Client: Which surface of the target does this nanobody cover?

Consultant: It covers two helix ends and the adjoining loops on a KARI N-terminal Rossmann domain-containing protein from Bacillaceae, a patch of charged side chains and exposed backbone. All structures and changes in binding here are predictions, not measurements.

Client: The target sequence is: MIKQRDSEDLIHLYFRNKTVAIIGYDEQGYQHAKKLREMNAEVLVVLREGTEDVHWKKEGFEVISVWEAVDRAHILQVW

The starting nanobody is: EVQLVESGGGVVQPGGSLRLSCVASRITLGGISTAWYRQTPGNQRDWLATIYSSGSISYADSVKGRFTVSRDNAKNTVYLQMNSLRPEDTALYYCRDHKYGYWGQGTLVTVSS

Predicted complex (target, then binder):
Amino acid sequence: MIKQRDSEDLIHLYFRNKTVAIIGYDEQGYQHAKKLREMNAEVLVVLREGTEDVHWKKEGFEVISVWEAVDRAHILQVW
Amino acid sequence: EVQLVESGGGVVQPGGSLRLSCVASRITLGGISTAWYRQTPGNQRDWLATIYSSGSISYADSVKGRFTVSRDNAKNTVYLQMNSLRPEDTALYYCRDHKYGYWGQGTLVTVSS
């Protein structure tokens, strides 16, 4: 029987030391970014052009272009 | 217990410079984002700058070009170099880690003639 803890450990190991770019701009995307950071992933954020980015920056998330995300990220996620 | 200690504040004349330090214990700053804030009486803390784990830096418009952030991983320290200081820069300055959200106690900067 696979334990809940074992499944969570595998998810954590998968994201550990990964660079994840999140493409999105909603509350669910923000909460996901925080969860990934708790899993020791580096989290980068891509926002729609013209979207205010101060909230992300002051919460410690680097906001980048989509081109920089393709260059730097191991994983791209759309939210 | 994680601890952040700001230092380097003082009294300086307009046009002067100061370098603030944020020294961390029981958390490694080189793998996380660290930010600088300041606060004047009766106001919320204003964000100034964030240095990311990558070493890239974002600045608030109000300080861009005058303030510079750097990190020394060997000393587990983040710095804020403040140049061309103005009276409106007078405030209590704080650093914050963005893994756990701890704050330091603050260091006071007074810019006065």

Numbering runs sequentially along each chain, with no antibody scheme. What does S58→Y/H98→K do?

Consultant: In the binder, S58 of CDR2 rests against target K57, while H98 of CDR3 hydrogen-bonds to target R37 and K58 and covers E59 and G60. Predicted affinity decreases sharply. No reliable bound arrangement emerges, perhaps because lysine cannot replace the histidine ring's fit, though the bulky tyrosine could also be responsible.

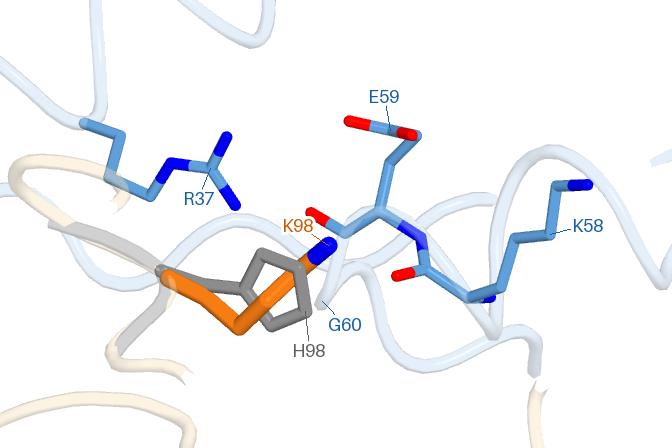
H98→K is overlaid on the earlier pose near target R37, K58, E59 and G60, with the old side chain gray, the new one orange and target residues blue. These views use one predicted model apiece and draw its polar contacts as dashes; the text goes by what most predictions agree on, which may be fewer bonds.

Client: What about G31→N/K99→R?

Consultant: Binder G31, in CDR1, has no lasting contact, and K99, in CDR3, hydrogen-bonds to target N40. Predicted binding is essentially unchanged, so the starting design remains the current lead. The asparagine finds no partner, and the arginine leans on N40, plausibly a fair exchange between long, positive side chains.

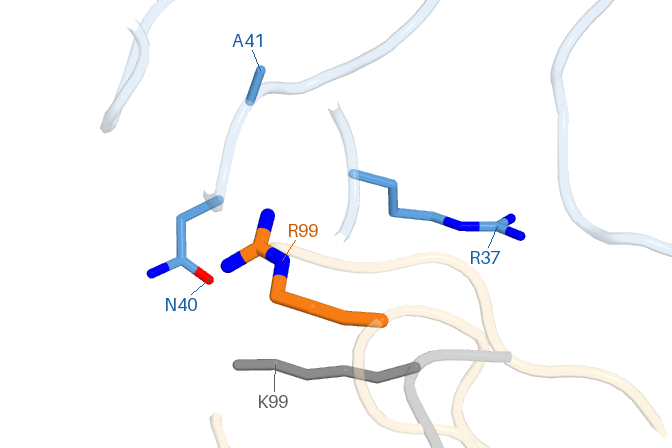
K99→R is shown beside target R37, N40 and A41.

Client: And S58→E/K99→H?

Consultant: These replace the binder's contacts with target K57 and N40. The variant is predicted to bind more weakly, and its placement is uncertain. Glutamate might be expected to suit K57, so either its geometry is poor or the shorter histidine costs more than it gains.

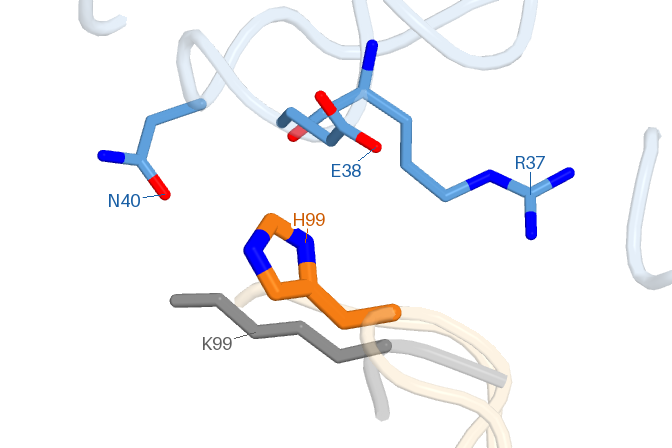
K99→H appears with target R37, E38 and N40.

Client: How does G31→N/A35→S fare?

Consultant: Neither original CDR1 residue touches the target consistently. Predicted affinity increases, and this becomes the current lead. Binder S35 grazes target K58, binder N31 stays free, and H98 loses its bond to the target's K58 backbone. Since N31 brings no evident gain alongside R99, the serine is the likelier contributor, but the contacts explain little.

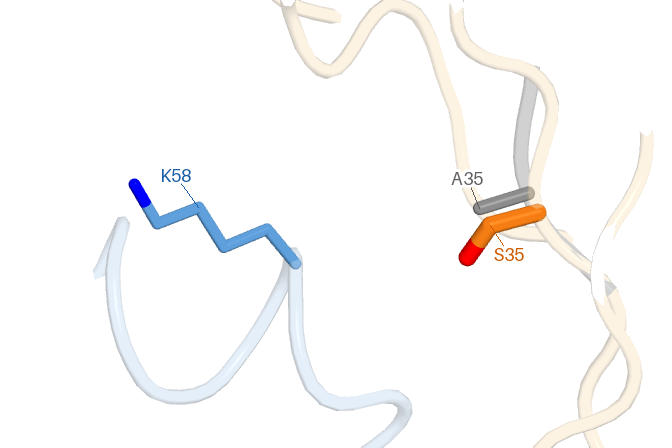
A35→S is shown next to target K58.

Client: From there, what does H98→T/K99→L do?

Consultant: Binder H98 engages target R37, E59 and G60, and K99 bonds to target N40. The pair underperforms in silico, with no dependable docking. Leucine has no side-chain hydrogen-bond donor and threonine covers less surface than histidine, so either could matter.

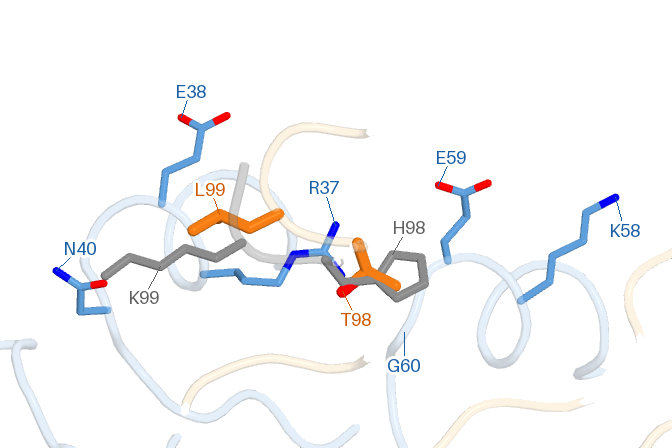
H98→T/K99→L faces target R37, N40, E59 and G60.

Client: What happens with S35→T/Y52→I?

Consultant: Binder S35 brushes target K58, and Y52 in CDR2 lies across target G60, F61 and E62. The modelled interaction gets much weaker, leaving no trustworthy contacts. Branched isoleucine may lack the flat face this loop suits, or threonine's extra methyl may crowd the interface.

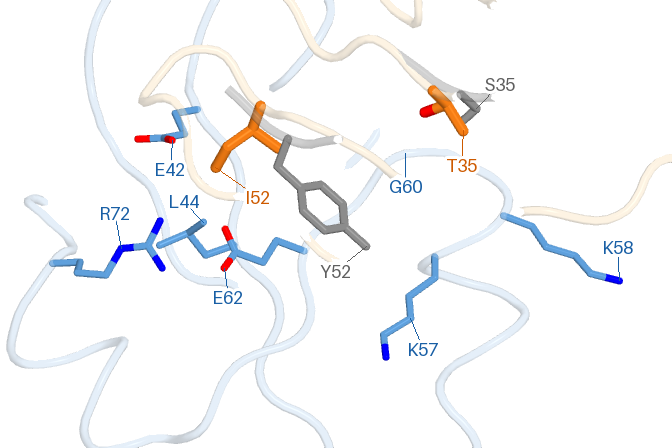
S35→T/Y52→I is drawn with target K57, K58, G60 and E62.

Client: How about L29→F/T50→N/S53→K/K99→R?

Consultant: Binder L29 in CDR1 has no stable contact. In CDR2, T50 bonds to the target's K57 backbone and S53 to its E42, while binder K99 bonds to target N40. The combination is predicted to bind more tightly and becomes the current lead.

Binder F29 stays off the target, N50 keeps the backbone bond, K53 lies against E42, and R99 both bonds to and rests on N40. Binder H98 gains packing against target R37, although some contact with target G60 and a bond to E62 disappear. Lysine near an acid and arginine's broader contact may help, but no swap is isolated.

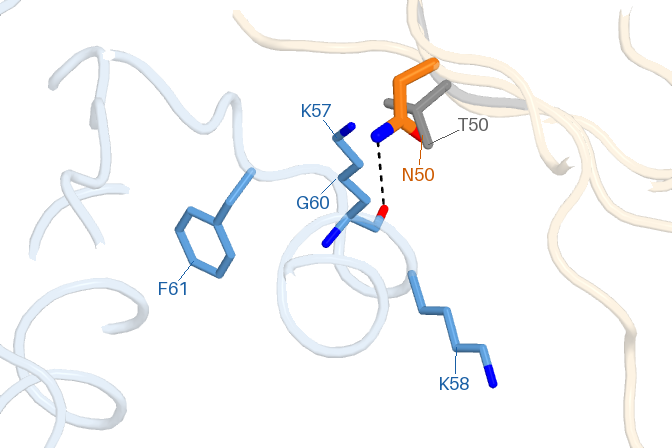
T50→N sits beside target K57, K58, G60 and F61.

Client: What does S54→G/R99→P give?

Consultant: Binder S54 in CDR2 skims target E42, E62 and R72, and R99 holds target N40. This is predicted to impair binding severely, and no convincing complex forms. Proline removes arginine's reach and may distort CDR3, while glycine may loosen CDR2.

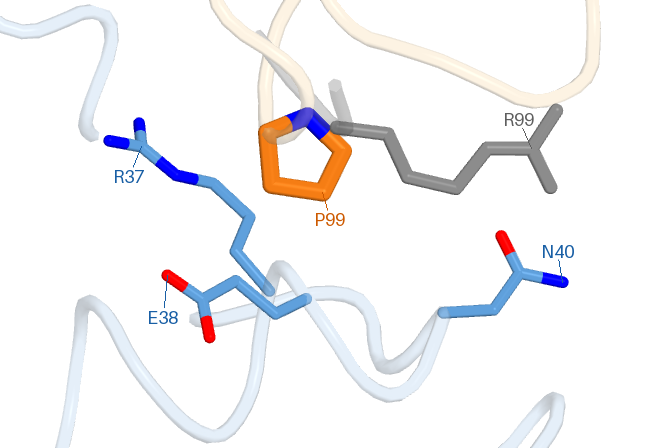
R99→P is overlaid on the earlier pose near target R37, E38 and N40.

Client: And Y52→F/H98→G?

Consultant: Binder Y52 now bonds to the target's F61 backbone and contacts its E62, while H98 spans target R37, E59 and G60. Predicted affinity decreases greatly, with no clear binding position. Losing the tyrosine hydroxyl, the histidine ring or both probably weakens the hold on this loop.

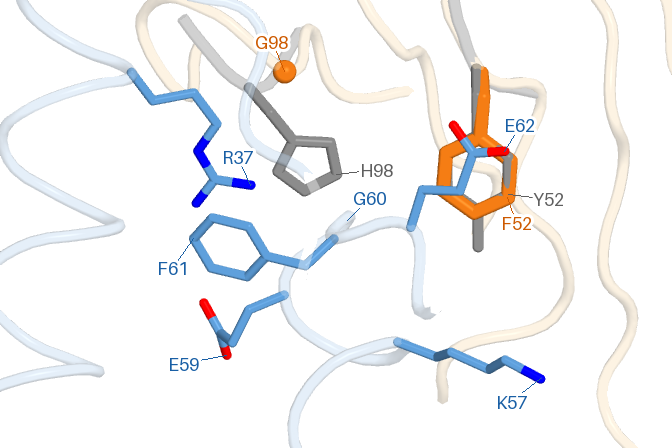
Y52→F/H98→G is superposed on the earlier pose by target R37, E59, G60 and F61.

Client: What about I32→F/S54→D?

Consultant: Binder I32 in CDR1 leans on target R37, and S54 lies at the fringe of target E42, E62 and R72. The variant underperforms badly in silico and cannot be placed reliably. Aspartate may repel the two glutamates, and phenylalanine may be too large.

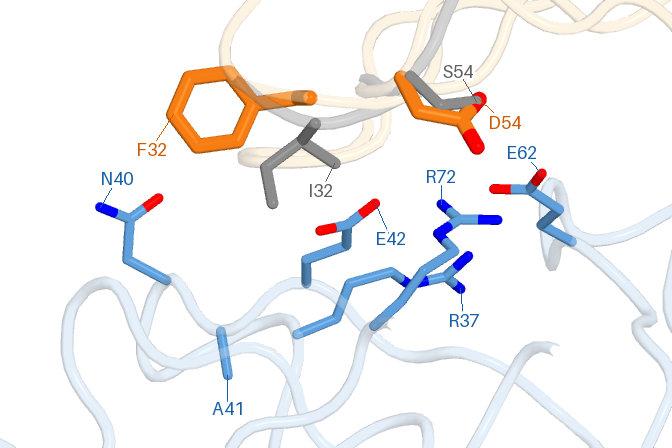
I32→F/S54→D is laid onto the earlier pose near target R37, E42, E62 and R72.

Client: How does I32→E/S33→Y do?

Consultant: Binder I32 contacts target R37, and its neighbor S33 bonds to the target's G60 backbone. The modelled interaction gets far weaker, and its geometry is unresolved. Tyrosine probably needs more room than serine's close approach allows, whatever attraction glutamate has for R37.

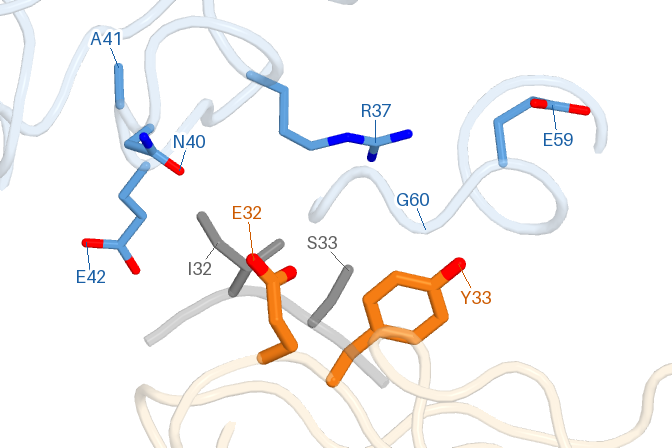
I32→E/S33→Y appears with target R37, N40, E59 and G60.

Client: What follows from N50→S/S54→R?

Consultant: Binder N50 bonds to the target's K57 backbone, while S54 only skims the surface. Predicted affinity decreases. Binder R54 forms a salt bridge with target E42 but approaches the like-charged R72, and binder S50 loses the backbone bond. Elsewhere, binder S56 regains its bond to target E62, and framework W47 leaves target V54. The losses and repulsion seem to outweigh the gains.

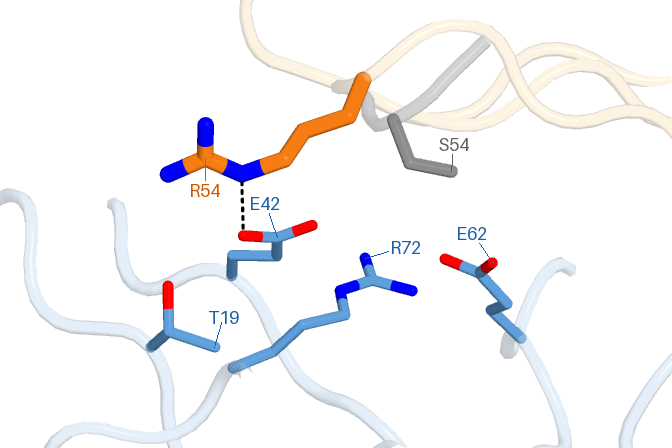
S54→R is shown among target T19, E42, E62 and R72.

Client: And F29→L/N31→D/N50→T/K53→S?

Consultant: Binder F29 and N31 have no regular partners, N50 bonds to target K57, and K53 rests on target E42. This variant is predicted to bind more weakly. Binder T50 and S53 recover their original hydrogen bonds, L29 and D31 stay free, and H98 loses its packing on target R37. Several other starting contacts return, so the cause is unclear, though a more negative binder may suit the nearby glutamates less.

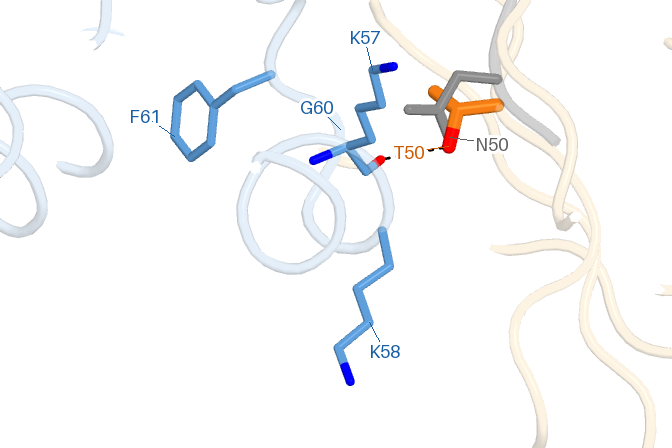
N50→T is drawn beside target K57, K58, G60 and F61.

Client: What does S33→M/S35→Y/N50→E/S58→R do?

Consultant: Binder S33 and N50 bond to the target backbone at G60 and K57, S35 grazes G60, and S58 touches K57. The set is predicted to impair binding heavily, with no credible docking. Four larger side chains may overcrowd the interface, and arginine brings positive charge toward a lysine.

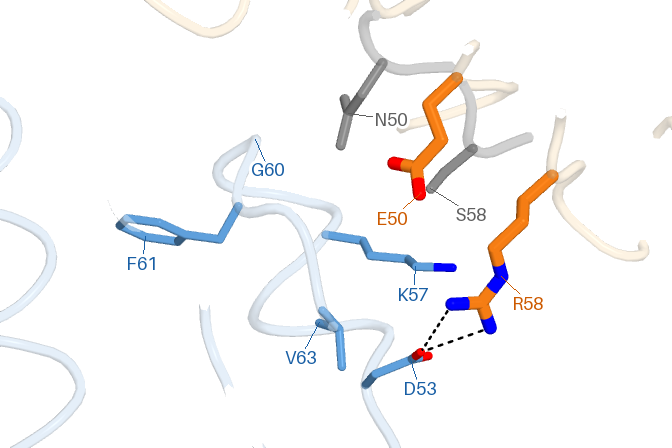
N50→E/S58→R is shown with target D53, K57, G60 and F61.

Client: How about I57→A/S58→D?

Consultant: Binder I57 in CDR2 makes no persistent contact, and S58 touches target K57. The modelled interaction gets stronger, making this the current lead. Binder A57 remains free, while D58 adds a salt bridge to K57. Binder N31 now engages target N40 and I32 reaches target A41, although R99 gives up its N40 hydrogen bond and W47 leaves target V54.

Charge pairing is a plausible reason, but alanine may contribute. The earlier glutamate at binder position 58 is longer and comes with K99→H, which could explain its different result.

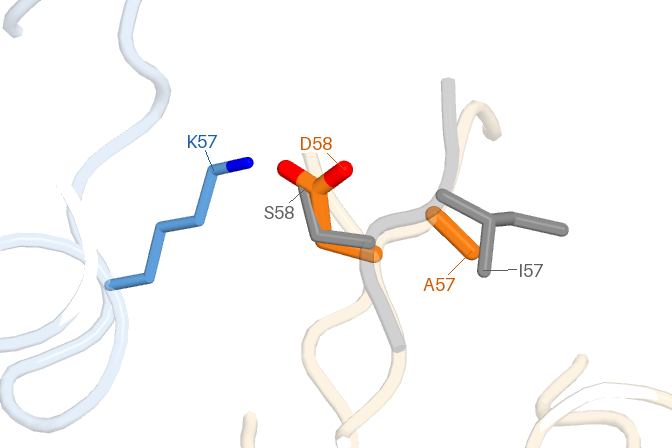
I57→A/S58→D appears beside target K57.

Client: What happens with S33→E/R96→Y?

Consultant: Binder S33 bonds to the target's G60 backbone, and R96 in CDR3 forms a salt bridge with target E59. Predicted affinity decreases steeply, and no bound arrangement is well supported. Removing a positive partner while adding an acid near E59 probably spoils the charge match.

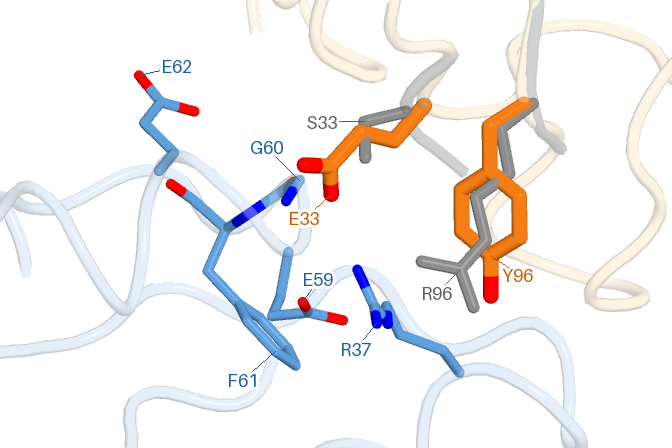
S33→E/R96→Y is overlaid on the earlier pose near target R37, E59 and G60.

Client: And K53→F/R99→A?

Consultant: Binder K53 rests on target E42, while R99 bonds to the target's E38 backbone and lies against E38 and N40. The variant is predicted to bind far more weakly. Phenylalanine still meets E42 but offers no charge, alanine scarcely reaches target R37 and E38, and binder N31 loses its hold on N40. The long arginine may help support that neighboring contact.

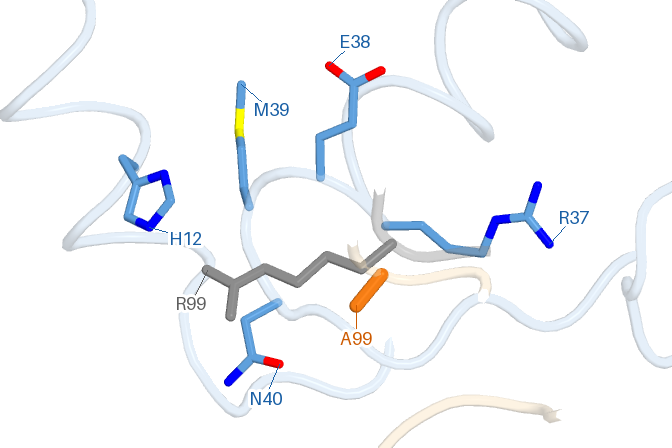
R99→A is shown with target R37, E38, M39 and N40.

Client: What about S33→Q/R99→N?

Consultant: Binder S33 and R99 bond to the target backbone at G60 and E38, respectively. The pair underperforms in silico. Both new residues hydrogen-bond to target R37 instead, and binder N31 again loses target N40. Polarity alone seems insufficient when side-chain length changes which partner is reached.

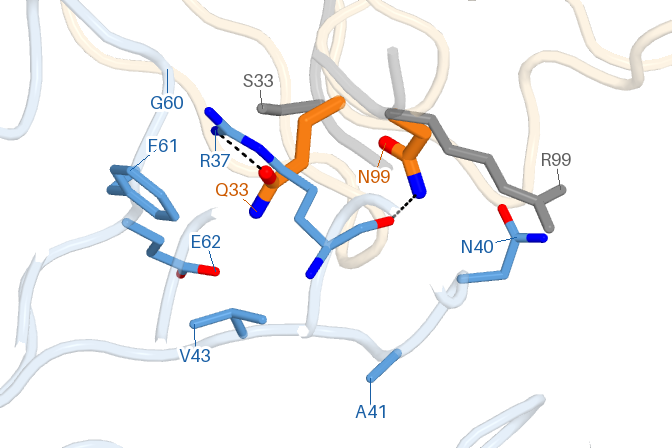
S33→Q/R99→N is drawn with target R37, N40 and G60.

Client: Which design is best overall?

Consultant: It is the lead carrying L29→F/G31→N/A35→S/T50→N/S53→K/I57→A/S58→D/K99→R. It is predicted to bind far more tightly than the start, with moderate confidence in the modelled interface.

Its sequence is: EVQLVESGGGVVQPGGSLRLSCVASRITFGNISTSWYRQTPGNQRDWLANIYKSGSADYADSVKGRFTVSRDNAKNTVYLQMNSLRPEDTALYYCRDHRYGYWGQGTLVTVSS

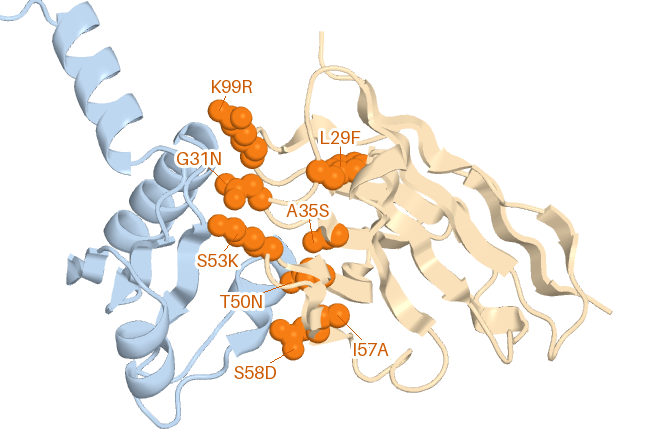
The whole complex shows the target in pale blue, the binder in pale orange and side chains that differ from the start as orange spheres.

Client: What does this target want from a binder?

Consultant: The predictions favor hydrogen bonds to the target backbone from K57 to F61, supplied by binder S33, N50, Y52 and H98 and by framework Y37 and W47. That suggests a small hydroxyl at 33, a compact amide at 50, and rings that can hydrogen-bond at 52 and 98.

Around that center they favor opposite charges: binder D58 with target K57, binder R96 with target E59, and binder K53 near target E42. The target stretch from R37 to A41 suits a long arginine at binder position 99, alongside polar N31 and aliphatic I32.

Because the swaps come in groups, single-position preferences remain inferences. With that caution, the predictions favor avoiding bulk at binder positions 33 and 35, either charge at 54, replacement of Y52, R96 or H98, and shorter, uncharged residues at 99.